# Design review: a nanobody against a putative pre-16S rRNA nuclease

The nanobody covered an exposed strand edge, the helix beside it and part of the C-terminal region of a putative pre-16S rRNA nuclease from the Terrabacteria group. All structures and effects on binding were computed, not measured.

Target sequence: MPYYAALGLDVGRRRIGVAGCDRLGITVQGLTTIVRRDFASDVAAISAIAKERQVELLVIGLPYSMDGSLGSQAKQTQRFATRLSKALQLPITYVDERLTSFEAEEMIKAEGRSPSRDKGAIDRKAAALILQQWLDEQREPRRFGSTQH

Starting nanobody: QVQLVESGGGLVQPGGSLRLSCAASGFDPRILILGWFRQDPGKEREFVAALNLLEDSTAYADSVKGRFTISRDNAKNTLYLQMNNPKPEDTAVYYCARSLISASEYKASYMNYWGQGTQVTVSS

Co-folded model of the target and the binder:
Amino acid sequence: MPYYAALGLDVGRRRIGVAGCDRLGITVQGLTTIVRRDFASDVAAISAIAKERQVELLVIGLPYSMDGSLGSQAKQTQRFATRLSKALQLPITYVDERLTSFEAEEMIKAEGRSPSRDKGAIDRKAAALILQQWLDEQREPRRFGSTQH
Amino acid sequence: QVQLVESGGGLVQPGGSLRLSCAASGFDPRILILGWFRQDPGKEREFVAALNLLEDSTAYADSVKGRFTISRDNAKNTLYLQMNNPKPEDTAVYYCARSLISASEYKASYMNYWGQGTQVTVSS
Repeated sequence: MPYYAALGLDVGRRRIGVAGCDRLGITVQGLTTIVRRDFASDVAAISAIAKERQVELLVIGLPYSMDGSLGSQAKQTQRFATRLSKALQLPITYVDERLTSFEAEEMIKAEGRSPSRDKGAIDRKAAALILQQWLDEQREPRRFGSTQH
Repeated sequence: QVQLVESGGGLVQPGGSLRLSCAASGFDPRILILGWFRQDPGKEREFVAALNLLEDSTAYADSVKGRFTISRDNAKNTLYLQMNNPKPEDTAVYYCARSLISASEYKASYMNYWGQGTQVTVSS
């Protein structure tokens, strides 16, 4: 099975964008935005979604600094993800998030809506792009990895 | 992208020691986990030990805890498994592996790269 039923998470300071896909990996769907309160509350919200969808993997956006290093935001995200993985007993993987929030904002502008009026939509779009990037990586490396030379 | 080659396997007496090496070539900056698995004929690969590069932490299967030690030499891009006090039940083909997936419990299905394996036989 090349794919997992997965959740994509865009972990921000105040909010967590959530997207999902099934084991078929055909469609990524923005699901919800969690308003962060504390770790226990955040975990409970994610757990409910993960259980309902029978999720097998968490895909976490990692906000590298523009020079490619791990800044404080990225380190905080990693700490949260590690605690979340232990609490939910789910494996985690990371996707480079440097441009996904920007891409989500550009997509919303293209649809004729102001990003500042619906920050939850931006978060859901960013989470979907994170998850889509992970799915694309599972497909494309296999095709190019057929390096039939 | 990444190729892994194990070495150092062979015959060892109970209570002795053996050190396995895994040389890596190629590069994948997304790798989080460096690990060792083992396999008996006709059985699934089972977890032995892992090193988490982000947490700078190690994990061991209960059956080897206290006897085996995972380590690496970053300059040589080499992963090691020091096997102290091996027992006959440690006889297996040993595989090094690398993963983009971090977990609290490791399964063979999480691994993205595998070596070809090296046989370790502990005399009975």

Numbering is sequential along each chain and follows no antibody scheme. Initially, the binder's CDR3 lay along target Pro91, Ile92 and Thr93, CDR2 met the target helix at Gln78 and Thr82, and CDR1 reached target Tyr94 and Glu137. Each variant was compared with the parent sequence, the best design up to that point.

## 1. R30K+L54K+I101V

R30K+L54K+I101V made the nanobody far less likely to bind, by the model. In the parent sequence, Arg30 formed a salt bridge with target Glu137, Leu54 rested against target Gln78 and Tyr94, and Ile101 met target Tyr4, Leu57 and Pro91. The variant could not be placed reliably. Added charge at one nonpolar contact and a shorter side chain at another may have hurt, but no substitution was isolated.

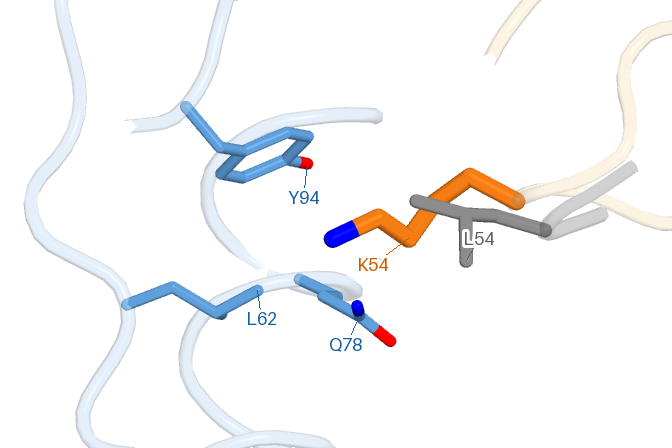
L54K laid onto the parent's pose, with the old side chain gray, the new one orange, and target Leu62, Gln78 and Tyr94 blue. Each close-up shows one of several predicted models, with close polar atoms joined by dashes; the text follows the consensus of the predictions, so the two can differ.

## 2. L32F+A103S+S109K

L32F+A103S+S109K gave a large predicted loss. Binder Leu32 had leaned on target Tyr94 and binder Ala103 on target Pro91, while binder Ser109 only grazed target Tyr4. Extra bulk or polarity may have disturbed these contacts, but no dependable pose emerged to show how.

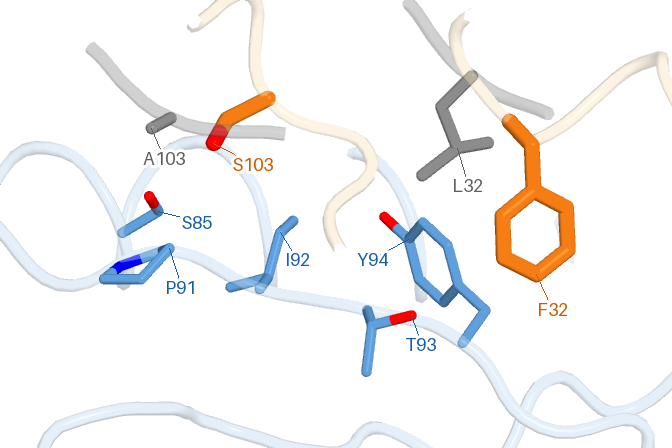
A103S and L32F beside target Ser85, Pro91 and Tyr94.

## 3. S102W

With S102W, predicted affinity was lower. The CDR3 tryptophan kept serine's backbone hydrogen bond to target Ile92 and spread across target Thr82, Ser85 and Lys86 on the helix. The pose shifted: binder Glu55 lost its packing against target Thr82, and binder Arg30 reached target Phe144. Accommodating the ring may have cost more than its contacts returned in this parent sequence.

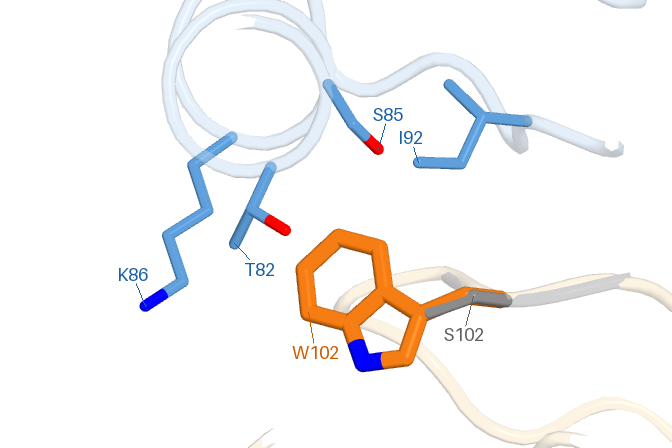
S102W with target Thr82, Ser85, Lys86 and Ile92.

## 4. S102A+S109T+Y110L

S102A+S109T+Y110L, all in CDR3, was predicted to weaken binding. Binder Ala102 kept the backbone bond to target Ile92 but lost the packing, Thr109 made no lasting contact, and Leu110 gave up tyrosine's contact with target Pro91. As the binder moved, its Leu54 slid from target Gln78 and Tyr94 to Thr82, and its Glu55 lost a hydrogen bond to that threonine. New CDR1 contacts with target Tyr64 and Tyr94 apparently did not compensate.

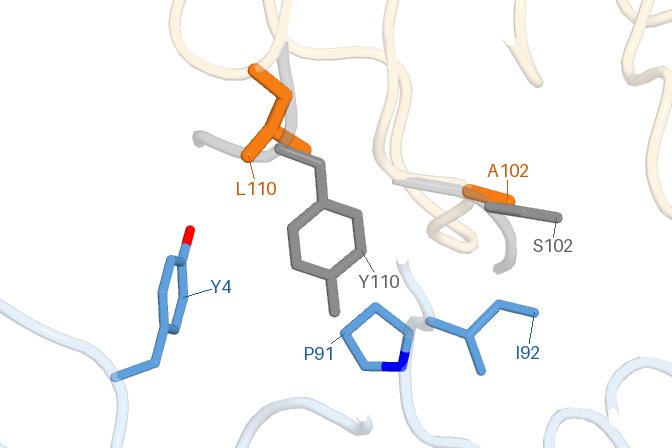
S102A and Y110L near target Tyr4, Pro91 and Ile92.

## 5. I101V+S109K+Y110H

Under I101V+S109K+Y110H, the modelled interface deteriorated sharply, leaving no trustworthy pose. Binder Ile101 and Tyr110 had both covered target Pro91, with binder Ser109 at the margin. Smaller side chains may have covered this nonpolar patch poorly, although the added lysine could also have contributed.

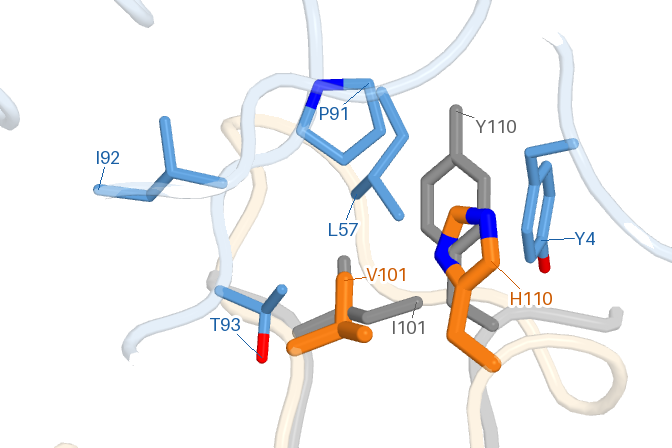
I101V and Y110H with target Tyr4, Leu57 and Pro91.

## 6. A103G

A103G produced a predicted loss. Without the methyl group that had rested on target Pro91, this CDR3 residue only brushed target Ser85 and Pro91. In the shifted pose, binder Glu55 traded its hydrogen bond to target Thr82 for a salt bridge with target Lys86. Lost packing or a looser loop could explain the result in this background.

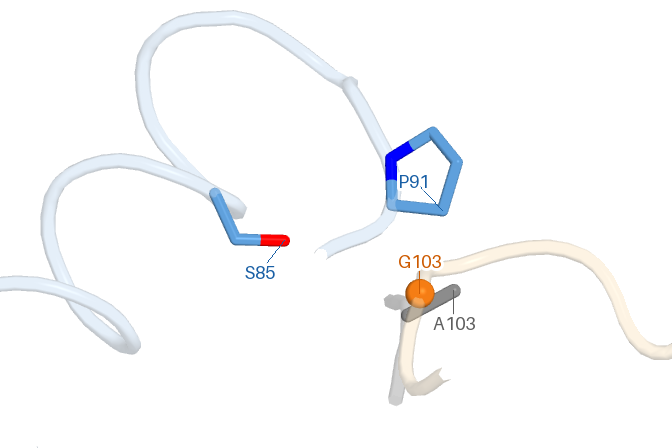
A103G beside target Ser85 and Pro91.

## 7. L100S

With L100S, predicted affinity was much higher, and the variant became the parent sequence. Both leucine and serine at this CDR3 position bonded to target Thr93 through their backbone, so the contacts did not explain the gain. A small polar side chain may have let the loop sit against the strand with less strain.

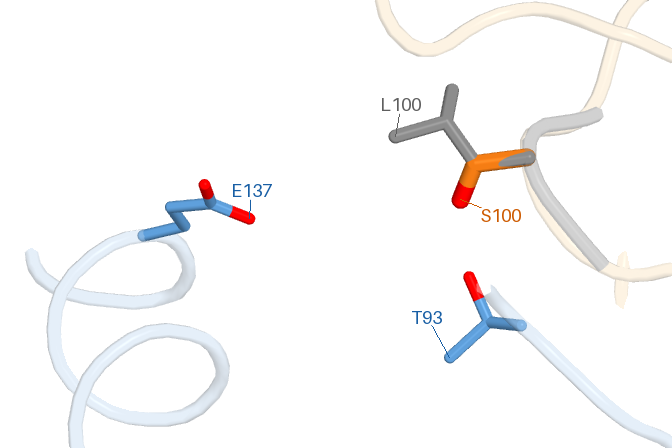
L100S with target Thr93 and Glu137.

## 8. L54Y

L54Y left the nanobody less likely to bind, by the model. In the new parent sequence, Leu54 nestled among target Leu62, Leu70, Gln78 and Tyr94. Tyrosine kept only the Gln78 contact and hydrogen-bonded to the backbone of target Lys75 and Arg79. The pose moved, and binder Arg30 lost a hydrogen bond to the backbone of target Glu137. The new polar bonds seemed a poor exchange for hydrophobic packing.

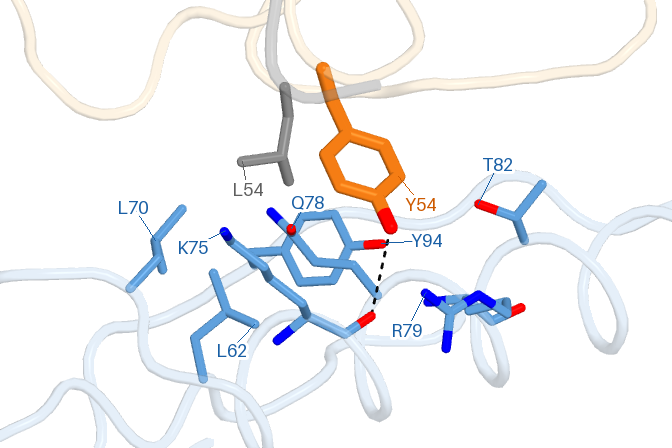
L54Y among target Leu62, Leu70, Lys75, Gln78, Arg79 and Tyr94.

## 9. S102W+A103G+E105D

S102W+A103G+E105D was predicted to strengthen binding, and all three substitutions were carried forward. Binder Trp102 again lay across target Thr82, Ser85 and Lys86 while keeping its bond to target Ile92. Binder Gly103 loosened the contact with target Pro91, and Asp105 lost glutamate's faint contact with target Gln89. The pose shifted, and binder Glu55 no longer packed against target Thr82.

S102W and A103G had each been a predicted loss alone, before L100S. Glycine may have given the loop freedom to seat the tryptophan, but Ser100 or Asp105 could equally have made the difference.

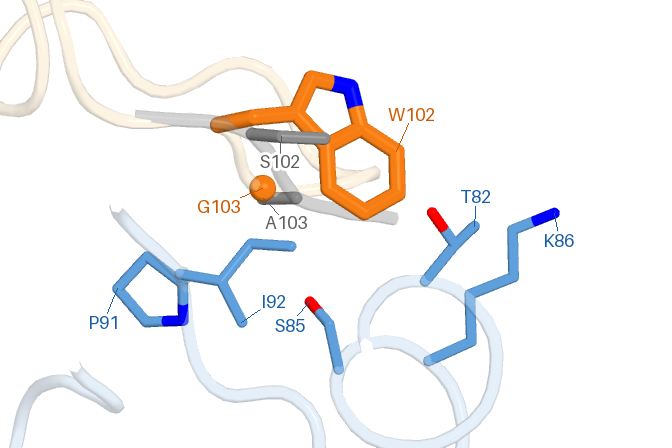
S102W and A103G with target Thr82, Ser85, Lys86, Pro91 and Ile92.

## 10. S100L+G103A+S104L

S100L+G103A+S104L brought a large predicted loss. Binder Leu100 kept the backbone bond to target Thr93, Ala103 regained target Pro91, and Leu104 settled against target Lys86, which also paired with binder Glu55. However, the shift drew binder Leu54 off target Leu70 and Tyr94, and binder Arg30 off target Glu137. Given variant 7, restoring Leu100 was a likely contributor.

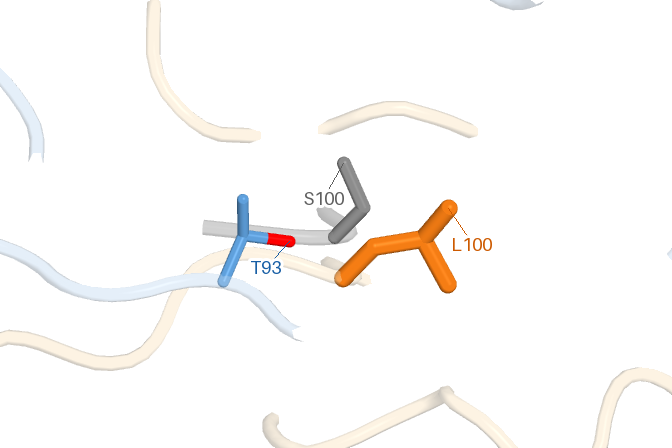
S100L beside target Thr93.

## 11. S100Q+S109W+Y113E

For S100Q+S109W+Y113E, predicted affinity was far lower. Binder Gln100 retained the backbone bond to target Thr93, and Glu113, like the tyrosine before it, scarcely reached the target's tail. Binder Trp109 gained contact with target Tyr4 and Pro91, while binder Ile101 lost Tyr4 as the pose moved. The tryptophan may have competed for that patch, and glutamine may have been too large.

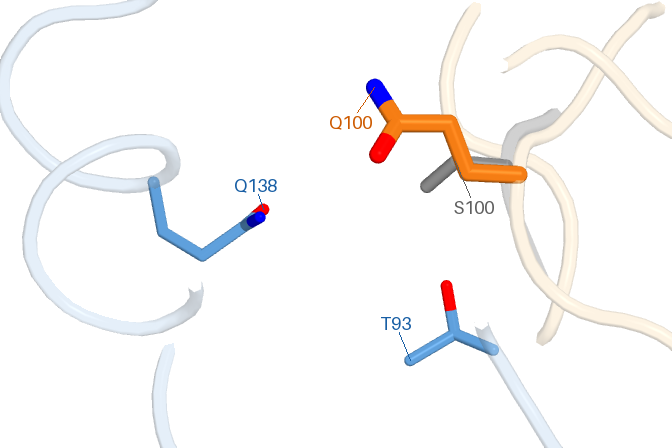
S100Q with target Thr93 and Gln138.

## 12. L54Q+S104Y+Y110T

With L54Q+S104Y+Y110T, the modelled interface deteriorated greatly. Binder Gln54 hydrogen-bonded to target Thr82 and Tyr94 but lost target Leu70, and binder Glu55 lost its own bond to Thr82. Binder Tyr104 engaged target Gln89 and Leu90, whereas Thr110 fell short of target Pro91. The added hydrogen bonds apparently could not replace the nonpolar contacts.

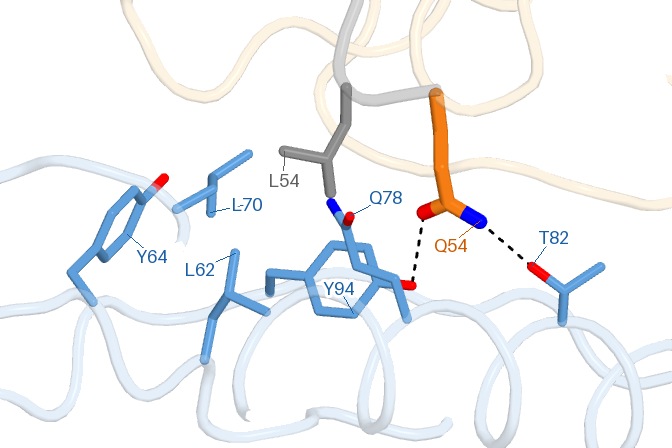
L54Q among target Leu70, Gln78, Thr82 and Tyr94.

## 13. S100I

S100I was predicted to weaken binding. The backbone bond to target Thr93 persisted, so the contacts offered no explanation. Serine had now outperformed both leucine and isoleucine in single substitutions. Together with the less direct evidence from glutamine, this suggested that small size mattered here.

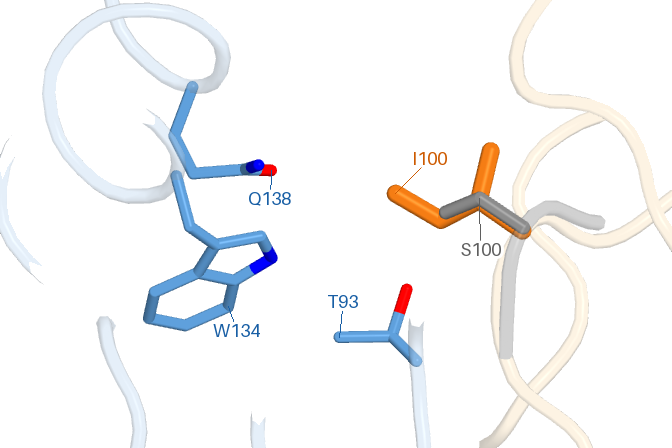
S100I near target Thr93, Trp134 and Gln138.

## 14. L54S

L54S caused a large predicted loss. Leucine had fitted against target Leu70, Gln78 and Tyr94, while serine only skimmed the last two. The pose shifted, and binder Trp102 lost target Ser85. Taken with the other substitutions at this position, the result pointed to a site suited to a medium-sized aliphatic side chain.

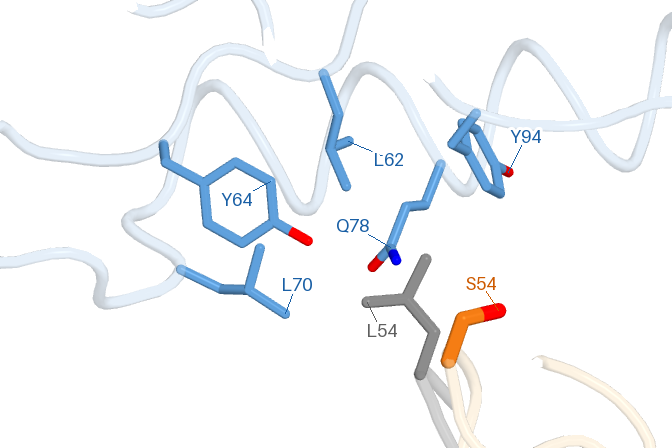
L54S with target Leu70, Gln78 and Tyr94.

## 15. R30H+L32R+Y110V

R30H+L32R+Y110V made binding much less likely, by the model, and the binder's placement became uncertain. Binder Arg30 had touched target Glu137, though it sat near the like charge of target Arg142. Any relief of that repulsion may have been outweighed by charging binder position 32 beside target Tyr94, or by removing the binder's ring from target Pro91.

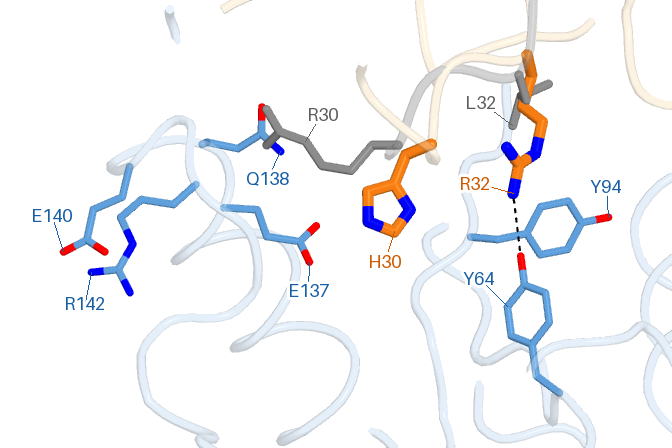
R30H and L32R near target Tyr94, Glu137 and Arg142.

## The resulting design and the target's preferences

The best design was variant 9, carrying L100S+S102W+A103G+E105D. Its predicted affinity was much higher than the starting nanobody's, and its interface was modelled with confidence.

Final sequence: QVQLVESGGGLVQPGGSLRLSCAASGFDPRILILGWFRQDPGKEREFVAALNLLEDSTAYADSVKGRFTISRDNAKNTLYLQMNNPKPEDTAVYYCARSSIWGSDYKASYMNYWGQGTQVTVSS

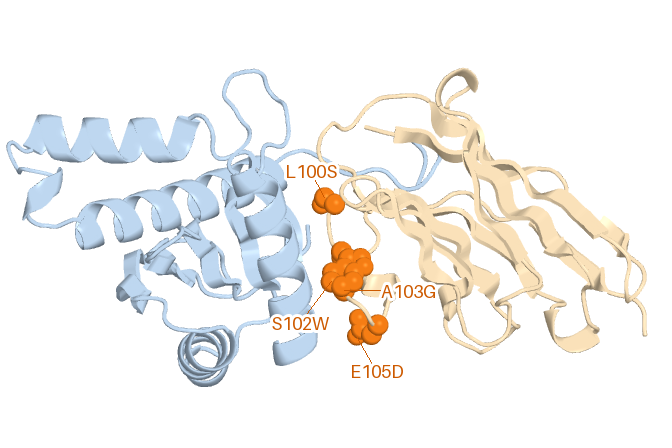
The final complex, with the target pale blue, the binder pale orange and the substituted side chains as orange spheres.

The predictions favored a CDR3 whose backbone bonded to target Thr93 and Ile92 from binder positions 100 and 102, with a small serine at 100 as the clearest single gain. Trp102 covered the target helix but was favored only alongside Ser100, Gly103 and Asp105. In CDR2, they favored leucine at 54 against target Leu70, Gln78 and Tyr94, beside Glu55 bonded to target Thr82.

Binder Ile101 and Tyr110 supplied nonpolar cover for target Pro91, Leu32 did so for target Tyr94, and Arg30 met target Glu137. All four appeared worth keeping, although they were changed only in combinations. Binder Gln3, Asn112 and Trp114 held the target's tail from Arg142 to Gly145 and were never varied.

The predictions disfavored larger side chains at binder position 100, polar or aromatic replacements at 54, and new peripheral contacts gained at the expense of the central nonpolar packing.